# Fitting a Minibinder to an Endonuclease Surface

A surface that mixes lysines and arginines with exposed aromatic and aliphatic side chains poses a double problem. A binder must cover the nonpolar groups while compensating the charged and polar ones for the water they lose. Here the surface belongs to an endonuclease from the Bacteroidota/Chlorobiota group, and its partner is a helical minibinder of 93 residues.

Target sequence: MKLQEGYHTYYIYIITNKSKTVLYTGVTNSLKTRLHQHSENCITGKITFASRYKVEFLLYYEKFTWIQEAISREKEIKGWRRDKKMELIKTINPDLDFLNYLFV

Starting binder sequence: MKSEAEKLAEAIEKLGKKFYDKKRKEIEKNPELFGDKDMELINALYFLADKPKDKEAREFFKEIVKEYKDDKEVLKELQKLLKSLEKLAKKIQ

Computed backbone of the complex, before any changes:
């Protein structure tokens, strides 16, 4: 499945490391570009949260038309404890599959 | 009664929310800022609020603080938190 990314498209997302021990919540206007950036930062060692904890694997996302809604949602989720983030993820991804293939 | 770690976590969370609210206004005008250093700081603060005793999170926070050497008001707040994190770390050794 190929997802369209565009000028009026925003995403919130949750990524993890390979062992699924660290969760990172983010917001972006291009999830395809952002996921590639996270993966590159893990290789190059750029000083970012993603590269420090090797988080690059997508577990969850929500699509928005309006930037204010995406920002509000990301701030809400970012403040949650791990267990609540995992509950959200499992509502649409109960097996915790890596979803990066959706944004190639 | 709240522990020292819980009190510190609340202070870190409050600062993270404060910085996010200020940063939100900039991002709404320029979405290219989603991945900048201010967002990395906010991410580090939220992570530390969740894990105030974590050594790796404290060490990453130290690296982020260096990016703010030219912003004295932000630096002052960050150094205060770093000192509190280091004090907590000594008590749990």
């Amino acid at each position: 499945m190929k997802l369209q990314e565009g000028y009026h498209t925003y995403y919130i997302y949750i990524i993890t490391n390979k062992s699924k021990t660290v969760l990172y919540t983010g917001v972006t206007n291009s999830l395809k570009t952002r996921l590639h950036q996270h993966s590159e930062n893990c290789i190059t060692g750029k000083i970012t949260f993603a590269s420090r904890y090797k988080v690059e694997f997508l577990l969850y996302y929500e699509k928005f038309t309006w930037i204010q809604e995406a920002i509000s949602r990301e701030k809400e989720i970012k403040g949650w404890r791990r267990d609540k983030k995992m509950e959200l993820i499992k509502t649409i991804n109960p097996d915790l599959d890596f979803l990066n293939y959706l944004f190639v | 009664m709240k522990s020292e770690a819980e009190k510190l976590a609340e202070a870190i969370e409050k600062l993270g929310k404060k910085f996010y609210d200020k940063k939100r206004k900039e991002i709404e005008k320029n979405p290219e800022l989603f991945g900048d250093k201010d967002m990395e700081l906010i991410n580090a603060l939220y992570f530390l609020a969740d894990k105030p005793k974590d050594k790796e999170a404290r060490e990453f926070f130290k690296e982020i603080v260096k990016e703010y050497k030219d912003d004295k008001e932000v630096l002052k707040e960050l150094q205060k938190l770093l000192k509190s994190l280091e004090k907590l770390a000594k008590k749990i050794q």

All structures and outcomes below are computed, and none has been confirmed by experiment. Each design is made from, and compared with, the best design so far, called the parent.

## The aromatic patch and the helix facing helix 1

Consider glutamine in place of Glu56, on binder helix 3. Relative to the parent, predicted affinity is essentially unchanged. Both residues rest against target Tyr53, although a backbone hydrogen bond to that tyrosine disappears. Neither the bond nor the charge seems important here, and the parent is retained.

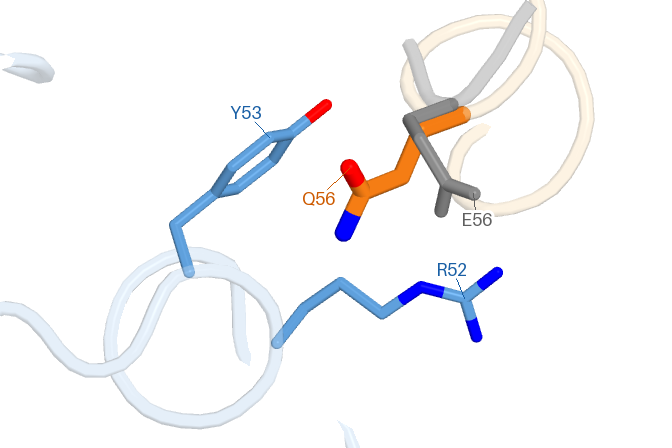
Glutamine in place of Glu56 near target Arg52 and Tyr53, with the old side chain gray, the new one orange and target residues blue. The close-ups each come from a single predicted structure, whose polar contacts are dashed; only those that persist from model to model count as bonds in the text.

According to the prediction, the design with lysine in place of Tyr20 binds far worse than the parent. This helix 1 tyrosine lies against target Ile71, Glu74, Lys75 and Lys78 and hydrogen-bonds to Glu74. With lysine, the binder cannot be placed reliably. Losing the ring while adding positive charge beside two target lysines is a plausible cause, and Tyr20 stays.

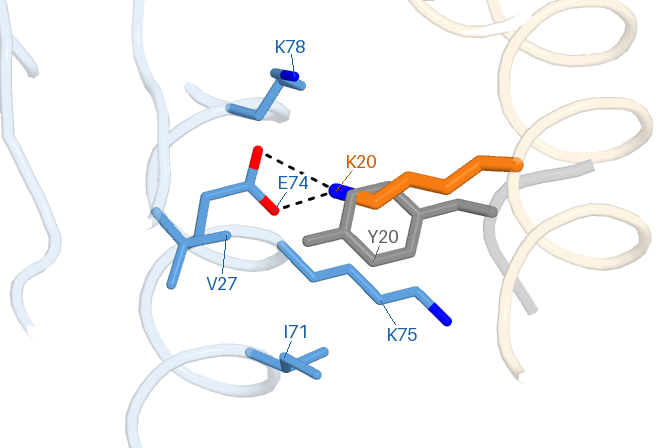
Lysine in place of Tyr20, with target Ile71, Glu74, Lys75 and Lys78.

With tyrosine in place of Phe34 and tryptophan in place of Asn43, the binder is predicted to bind much more weakly. In the parent, loop residue Phe34 touches target Val27, Thr28, Ile67 and Ile71, while Asn43 on helix 2 hydrogen-bonds to target Tyr24 and Lys78. No dependable arrangement emerges for the new complex. Either larger side chain could be responsible, and neither is kept.

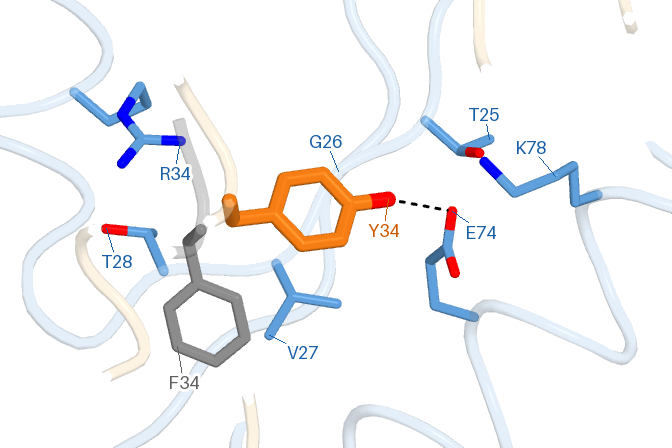
Tyrosine in place of Phe34, with target Thr25, Val27, Thr28 and Glu74.

With the parent as the baseline, glutamine in place of Ala57 lowers predicted affinity. The glutamine reaches from helix 3 to target Phe49, but the backbone hydrogen bonds from binder positions 56 and 57 to target Tyr53 are lost. New contacts elsewhere apparently fail to offset that loss, so alanine remains.

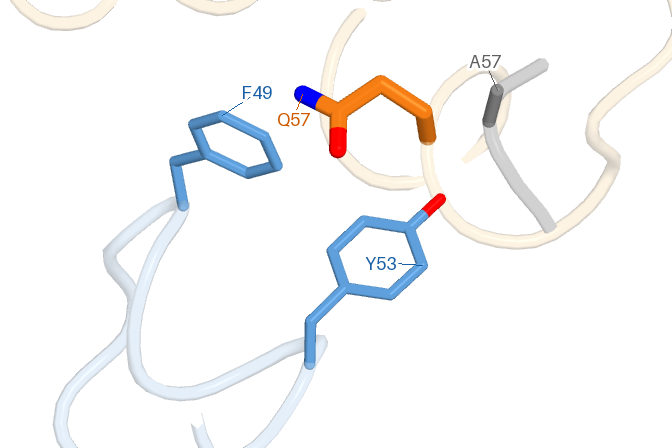
Glutamine in place of Ala57, beside target Phe49 and Tyr53.

The design with phenylalanine in place of Ala44 is expected to bind more avidly than the parent. Alanine at this helix 2 position makes no consistent contact, whereas the new ring meets target Phe49, probably burying more nonpolar surface. Binder Asn43 also reaches that residue, and binder Glu40 gains contacts with target Tyr24 and Ala50. This design becomes the parent.

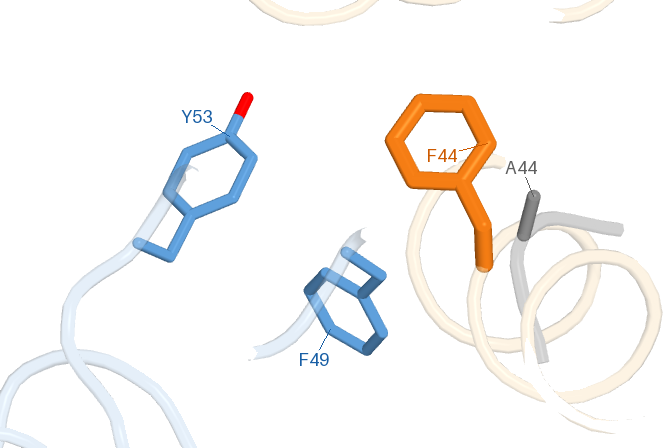
Phenylalanine in place of Ala44, beside target Phe49 and Tyr53.

## The lysines and the neighboring strand

Consider serine in place of Tyr46 together with aspartate in place of Lys51. Relative to the parent, modelled affinity is raised. On helix 2, the tyrosine leans on target Lys78 and Gly79; serine instead hydrogen-bonds to the Lys78 backbone and to target Lys85. Loop position 51 makes no lasting contact in either form, though its charge reversal may suit this basic surface.

Elsewhere, binder Glu13 gains a salt bridge with target Arg81, and binder Phe34 leaves target Val27, Thr28 and Ile67. The credit cannot be divided between the edits, and both are carried forward.

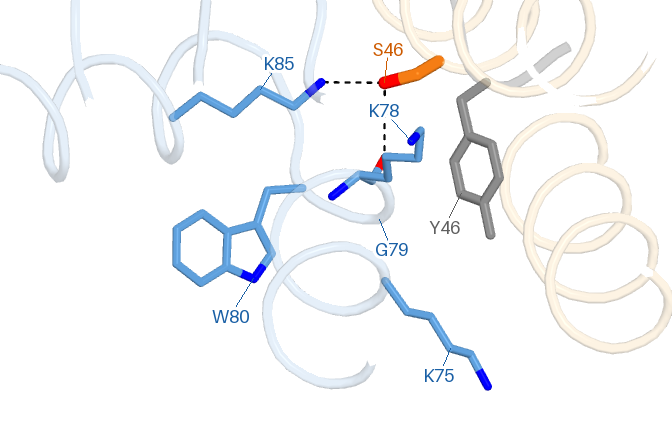
Serine in place of Tyr46, with target Lys78, Gly79 and Lys85.

According to the prediction, the design with tryptophan in place of Tyr20 binds far worse than the parent. The tyrosine now hydrogen-bonds to both target Glu74 and the backbone of target Ile71, while tryptophan yields no trustworthy bound structure. Taken with the lysine result, this suggests a need for tyrosine's particular shape and hydroxyl. The edit is dropped.

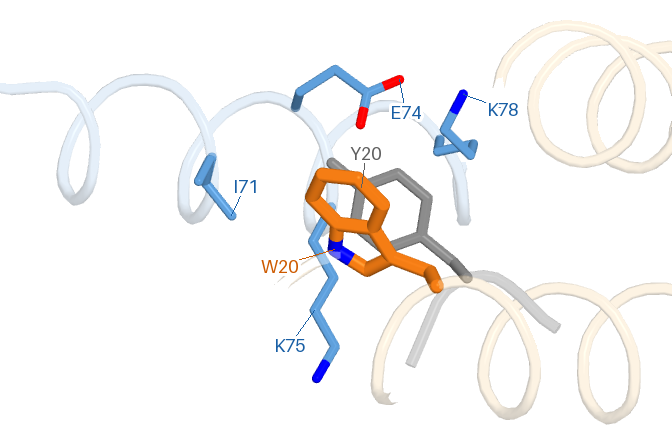
Tryptophan in place of Tyr20, with target Ile71, Glu74, Lys75 and Lys78.

With glutamine in place of Asp21 and tryptophan in place of Met39, computed binding is much weaker. On helix 2, methionine only grazes target Glu74 and Lys78, whereas tryptophan contacts both, along with the target strand from Tyr24 to Gly26. On helix 1, however, glutamine gives up the salt bridge to target Lys75. Added contact is thus no guarantee of improvement, although either edit may be at fault. Both are discarded.

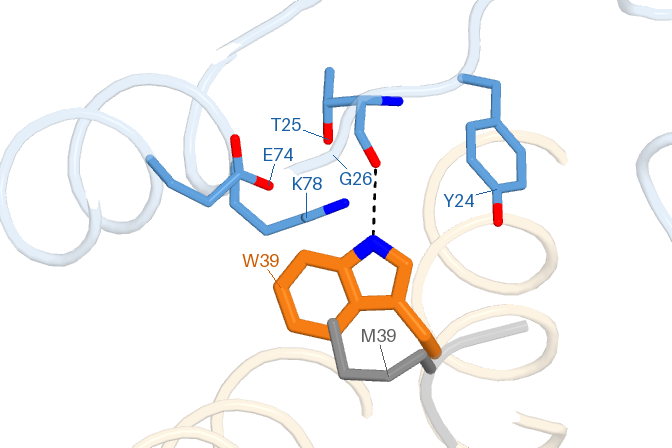
Tryptophan in place of Met39, with target Tyr24, Thr25, Gly26, Glu74 and Lys78.

With the parent as the baseline, isoleucine in place of Phe44 sharply lowers predicted affinity. Both side chains touch target Phe49, so the contact alone does not explain the difference. A flat ring may fit there better than a branched chain, and contacts also shift at binder Glu13 and Phe34. Phe44 is retained.

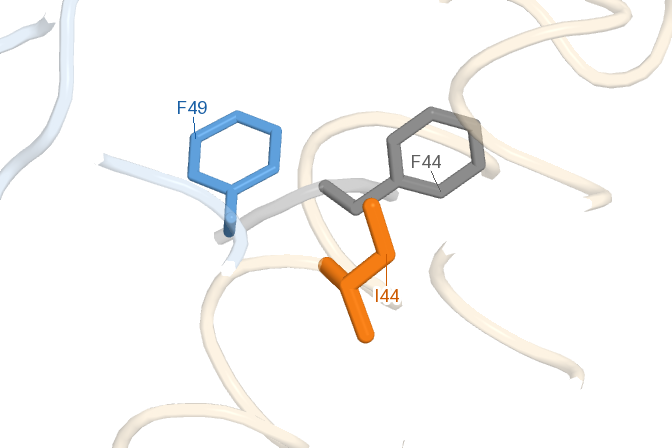
Isoleucine in place of Phe44, beside target Phe49.

## The rim and the center of the interface

The design with aspartate in place of Glu32 is expected to bind about as well as the parent. The shorter loop residue keeps the salt bridge to target Arg34 and the hydrogen bond to the backbone of target Asn29, trading its other Asn29 contacts for a bond to target Thr28. Either acid seems to serve, and the parent stands.

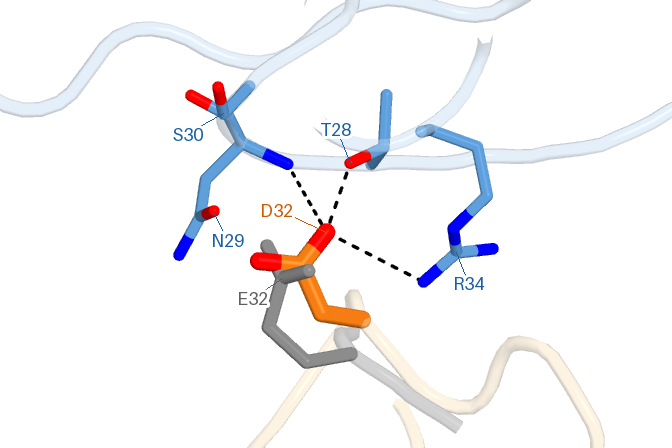
Aspartate in place of Glu32, with target Thr28, Asn29 and Arg34.

Consider glutamine in place of Asn43 and histidine in place of Glu56. Relative to the parent, predicted affinity is greatly lowered. Glutamine preserves the contacts with target Tyr24, Phe49 and the Thr25 backbone and adds target Lys78, while position 56 only brushes target Tyr53 before and after. The longer amide may disturb the fit, but the edits are not separated, and neither is adopted.

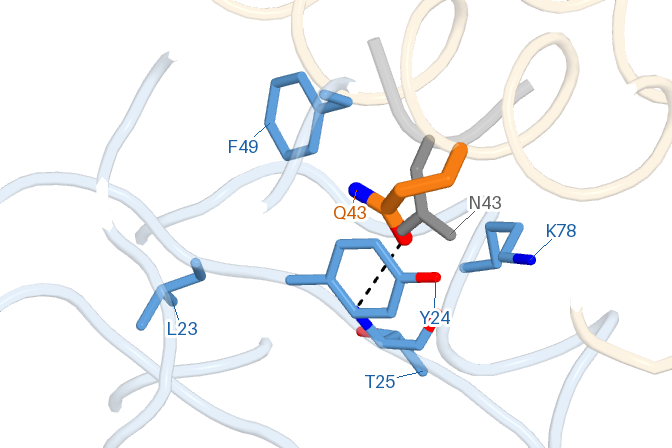
Glutamine in place of Asn43, with target Tyr24, Thr25, Phe49 and Lys78.

According to the prediction, the design with tyrosine in place of Asp21 binds far worse than the parent. Tyrosine touches and hydrogen-bonds to target Lys75 but cannot replace the salt bridge, and binder Arg24 now sits close to that lysine's positive charge. The aspartate probably balances these neighboring cations, and it stays.

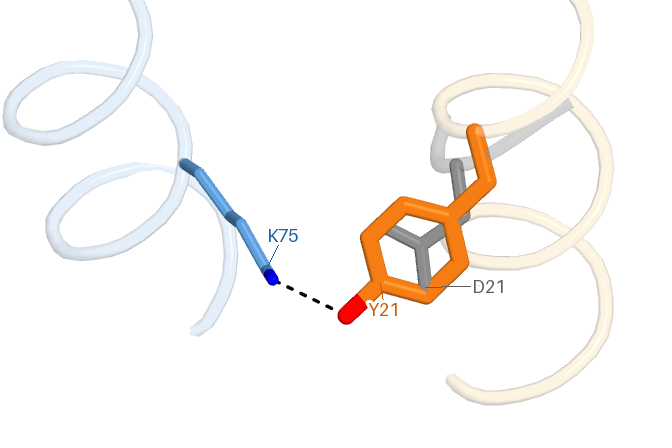
Tyrosine in place of Asp21, beside target Lys75.

With histidine in place of Asn43, the binder is predicted to bind much more weakly. Histidine keeps the contacts with target Tyr24 and Thr25 and adds hydrogen bonds to target Glu74 and Lys78, but leaves target Phe49. Binder Glu13 loses its salt bridge, and binder Tyr20 its bond to the target backbone. The ring may be accommodated at the expense of helix 1, and the edit is set aside.

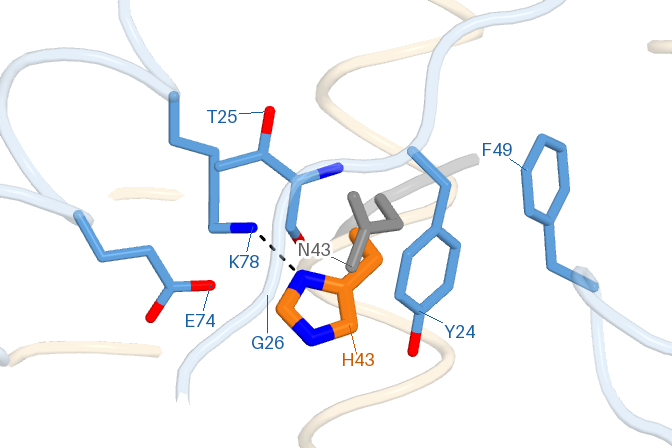
Histidine in place of Asn43, with target Tyr24, Thr25, Phe49, Glu74 and Lys78.

With the parent as the baseline, leucine in place of Phe60 greatly lowers computed affinity. From helix 3, leucine still touches target Phe49 and Arg52 and even adds Tyr53, but distant contacts, including the bond from binder Arg24 to target Ser72, disappear. The larger ring may help seat the whole binder. The parent is unchanged.

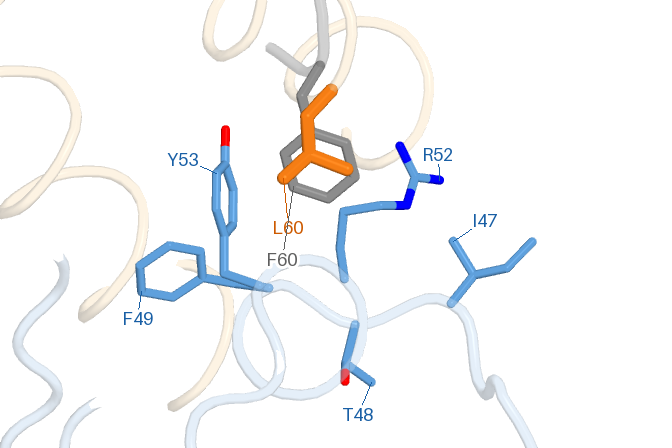
Leucine in place of Phe60, with target Phe49, Arg52 and Tyr53.

## The loop and the flanking arginines

The design with asparagine in place of Leu33 is expected to bind more avidly than the parent. Leucine scarcely reaches target Arg34, whereas the new loop hydrogen-bonds to it through the backbone at binder positions 32 and 33. Asparagine may therefore act indirectly, by favoring a suitable loop shape. Binder Glu56 also gains a salt bridge with target Arg52, and this design becomes the parent.

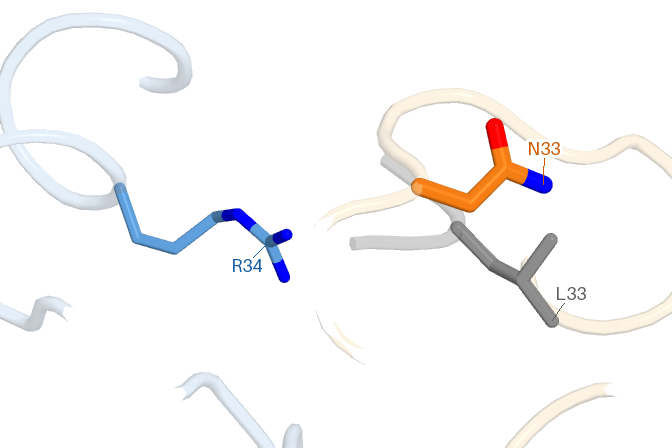
Asparagine in place of Leu33, beside target Arg34.

Consider tyrosine in place of Phe34 with asparagine in place of Asp50. Relative to the parent, modelled affinity falls steeply. The phenylalanine lies against target Arg34, Gln37, His38 and Asn41; tyrosine instead occupies the target strand from Tyr24 to Val27 and hydrogen-bonds to target Thr25, Glu74 and Lys78. On helix 2, asparagine keeps a bond to the backbone of target Arg82 but loses the packing against Arg81 and Arg82. Either change could be costly, and both are rejected.

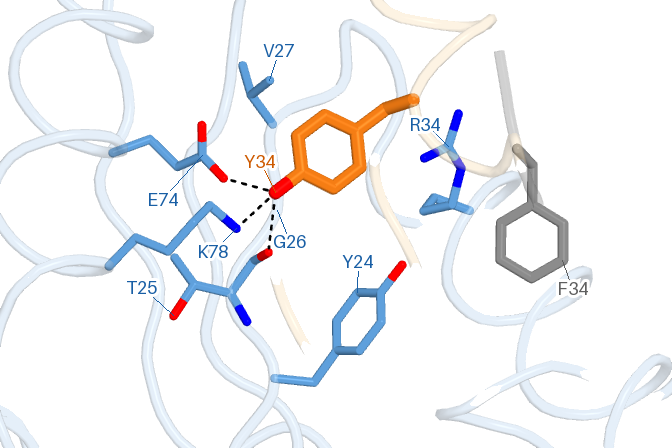
Tyrosine in place of Phe34, with the old binder laid onto the new pose, near target Tyr24 to Val27, Arg34, Glu74 and Lys78.

According to the prediction, the design with aspartate in place of Glu10 binds much like the parent. On helix 1, a marginal contact with target Arg81 becomes a salt bridge, but binder Glu6 loses its own bridge to that arginine. The exchange appears to cancel out, and Glu10 remains.

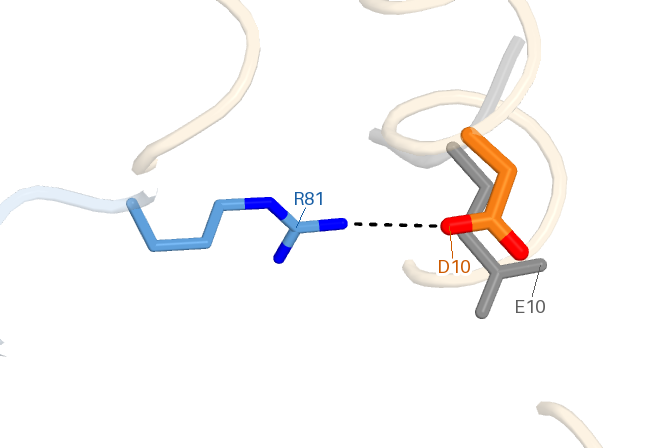
Aspartate in place of Glu10, beside target Arg81.

With leucine in place of Asp50, predicted binding is much weaker. Leucine holds none of the aspartate's contacts with target Arg81 and Arg82. The binder shifts on the target, and its Glu6 and Glu13 lose their salt bridges to Arg81. A nonpolar side chain seems poorly suited to this basic edge, and the edit is not kept.

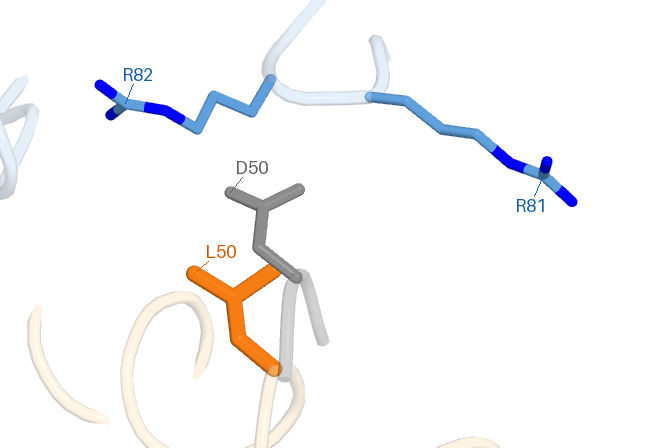
Leucine in place of Asp50, with target Arg81 and Arg82.

## The interface as a whole

The best design carries phenylalanine in place of Ala44, serine in place of Tyr46, aspartate in place of Lys51 and asparagine in place of Leu33. It is predicted to bind far better than the starting binder, with a confidently modelled interface.

Final binder sequence: MKSEAEKLAEAIEKLGKKFYDKKRKEIEKNPENFGDKDMELINFLSFLADDPKDKEAREFFKEIVKEYKDDKEVLKELQKLLKSLEKLAKKIQ

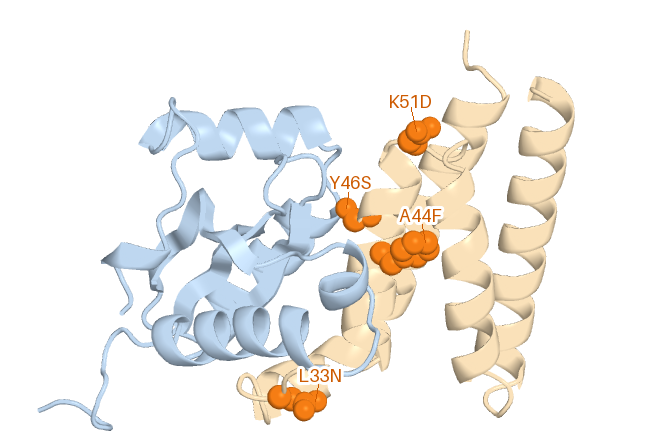
The whole final complex, with the target pale blue, the binder pale orange and side chains that differ from the start as orange spheres.

The predictions favor a binder with well-fitted aromatic rings: Tyr20 against the target helix bearing Ile71 and Glu74, and Phe44 and Phe60 around target Phe49. Binder Phe47 shares that patch, although no edit tests it. Beside the target strand, binder position 43 does best with the compact amide of asparagine.

Around these positions, the predictions favor acidic and small polar groups facing the target's cations. Binder Asp21 pairs with target Lys75, and binder Asp50 meets target Arg81 and Arg82. Binder Ser46 and Asp51 are supported as a pair, and Asn33 suits a loop whose backbone engages target Arg34. Conservative edits are tolerated at binder positions 10, 32 and 56.

They disfavor replacing the rings at binder positions 44 and 60 with aliphatic chains, exchanging Tyr20 even for another aromatic such as tryptophan, removing the acids at 21 and 50, and enlarging 43 or 57. Tyrosine at 34 is suspect, though it appears only alongside other edits. On this surface, a side chain that adds local contacts while unsettling others often lowers predicted affinity.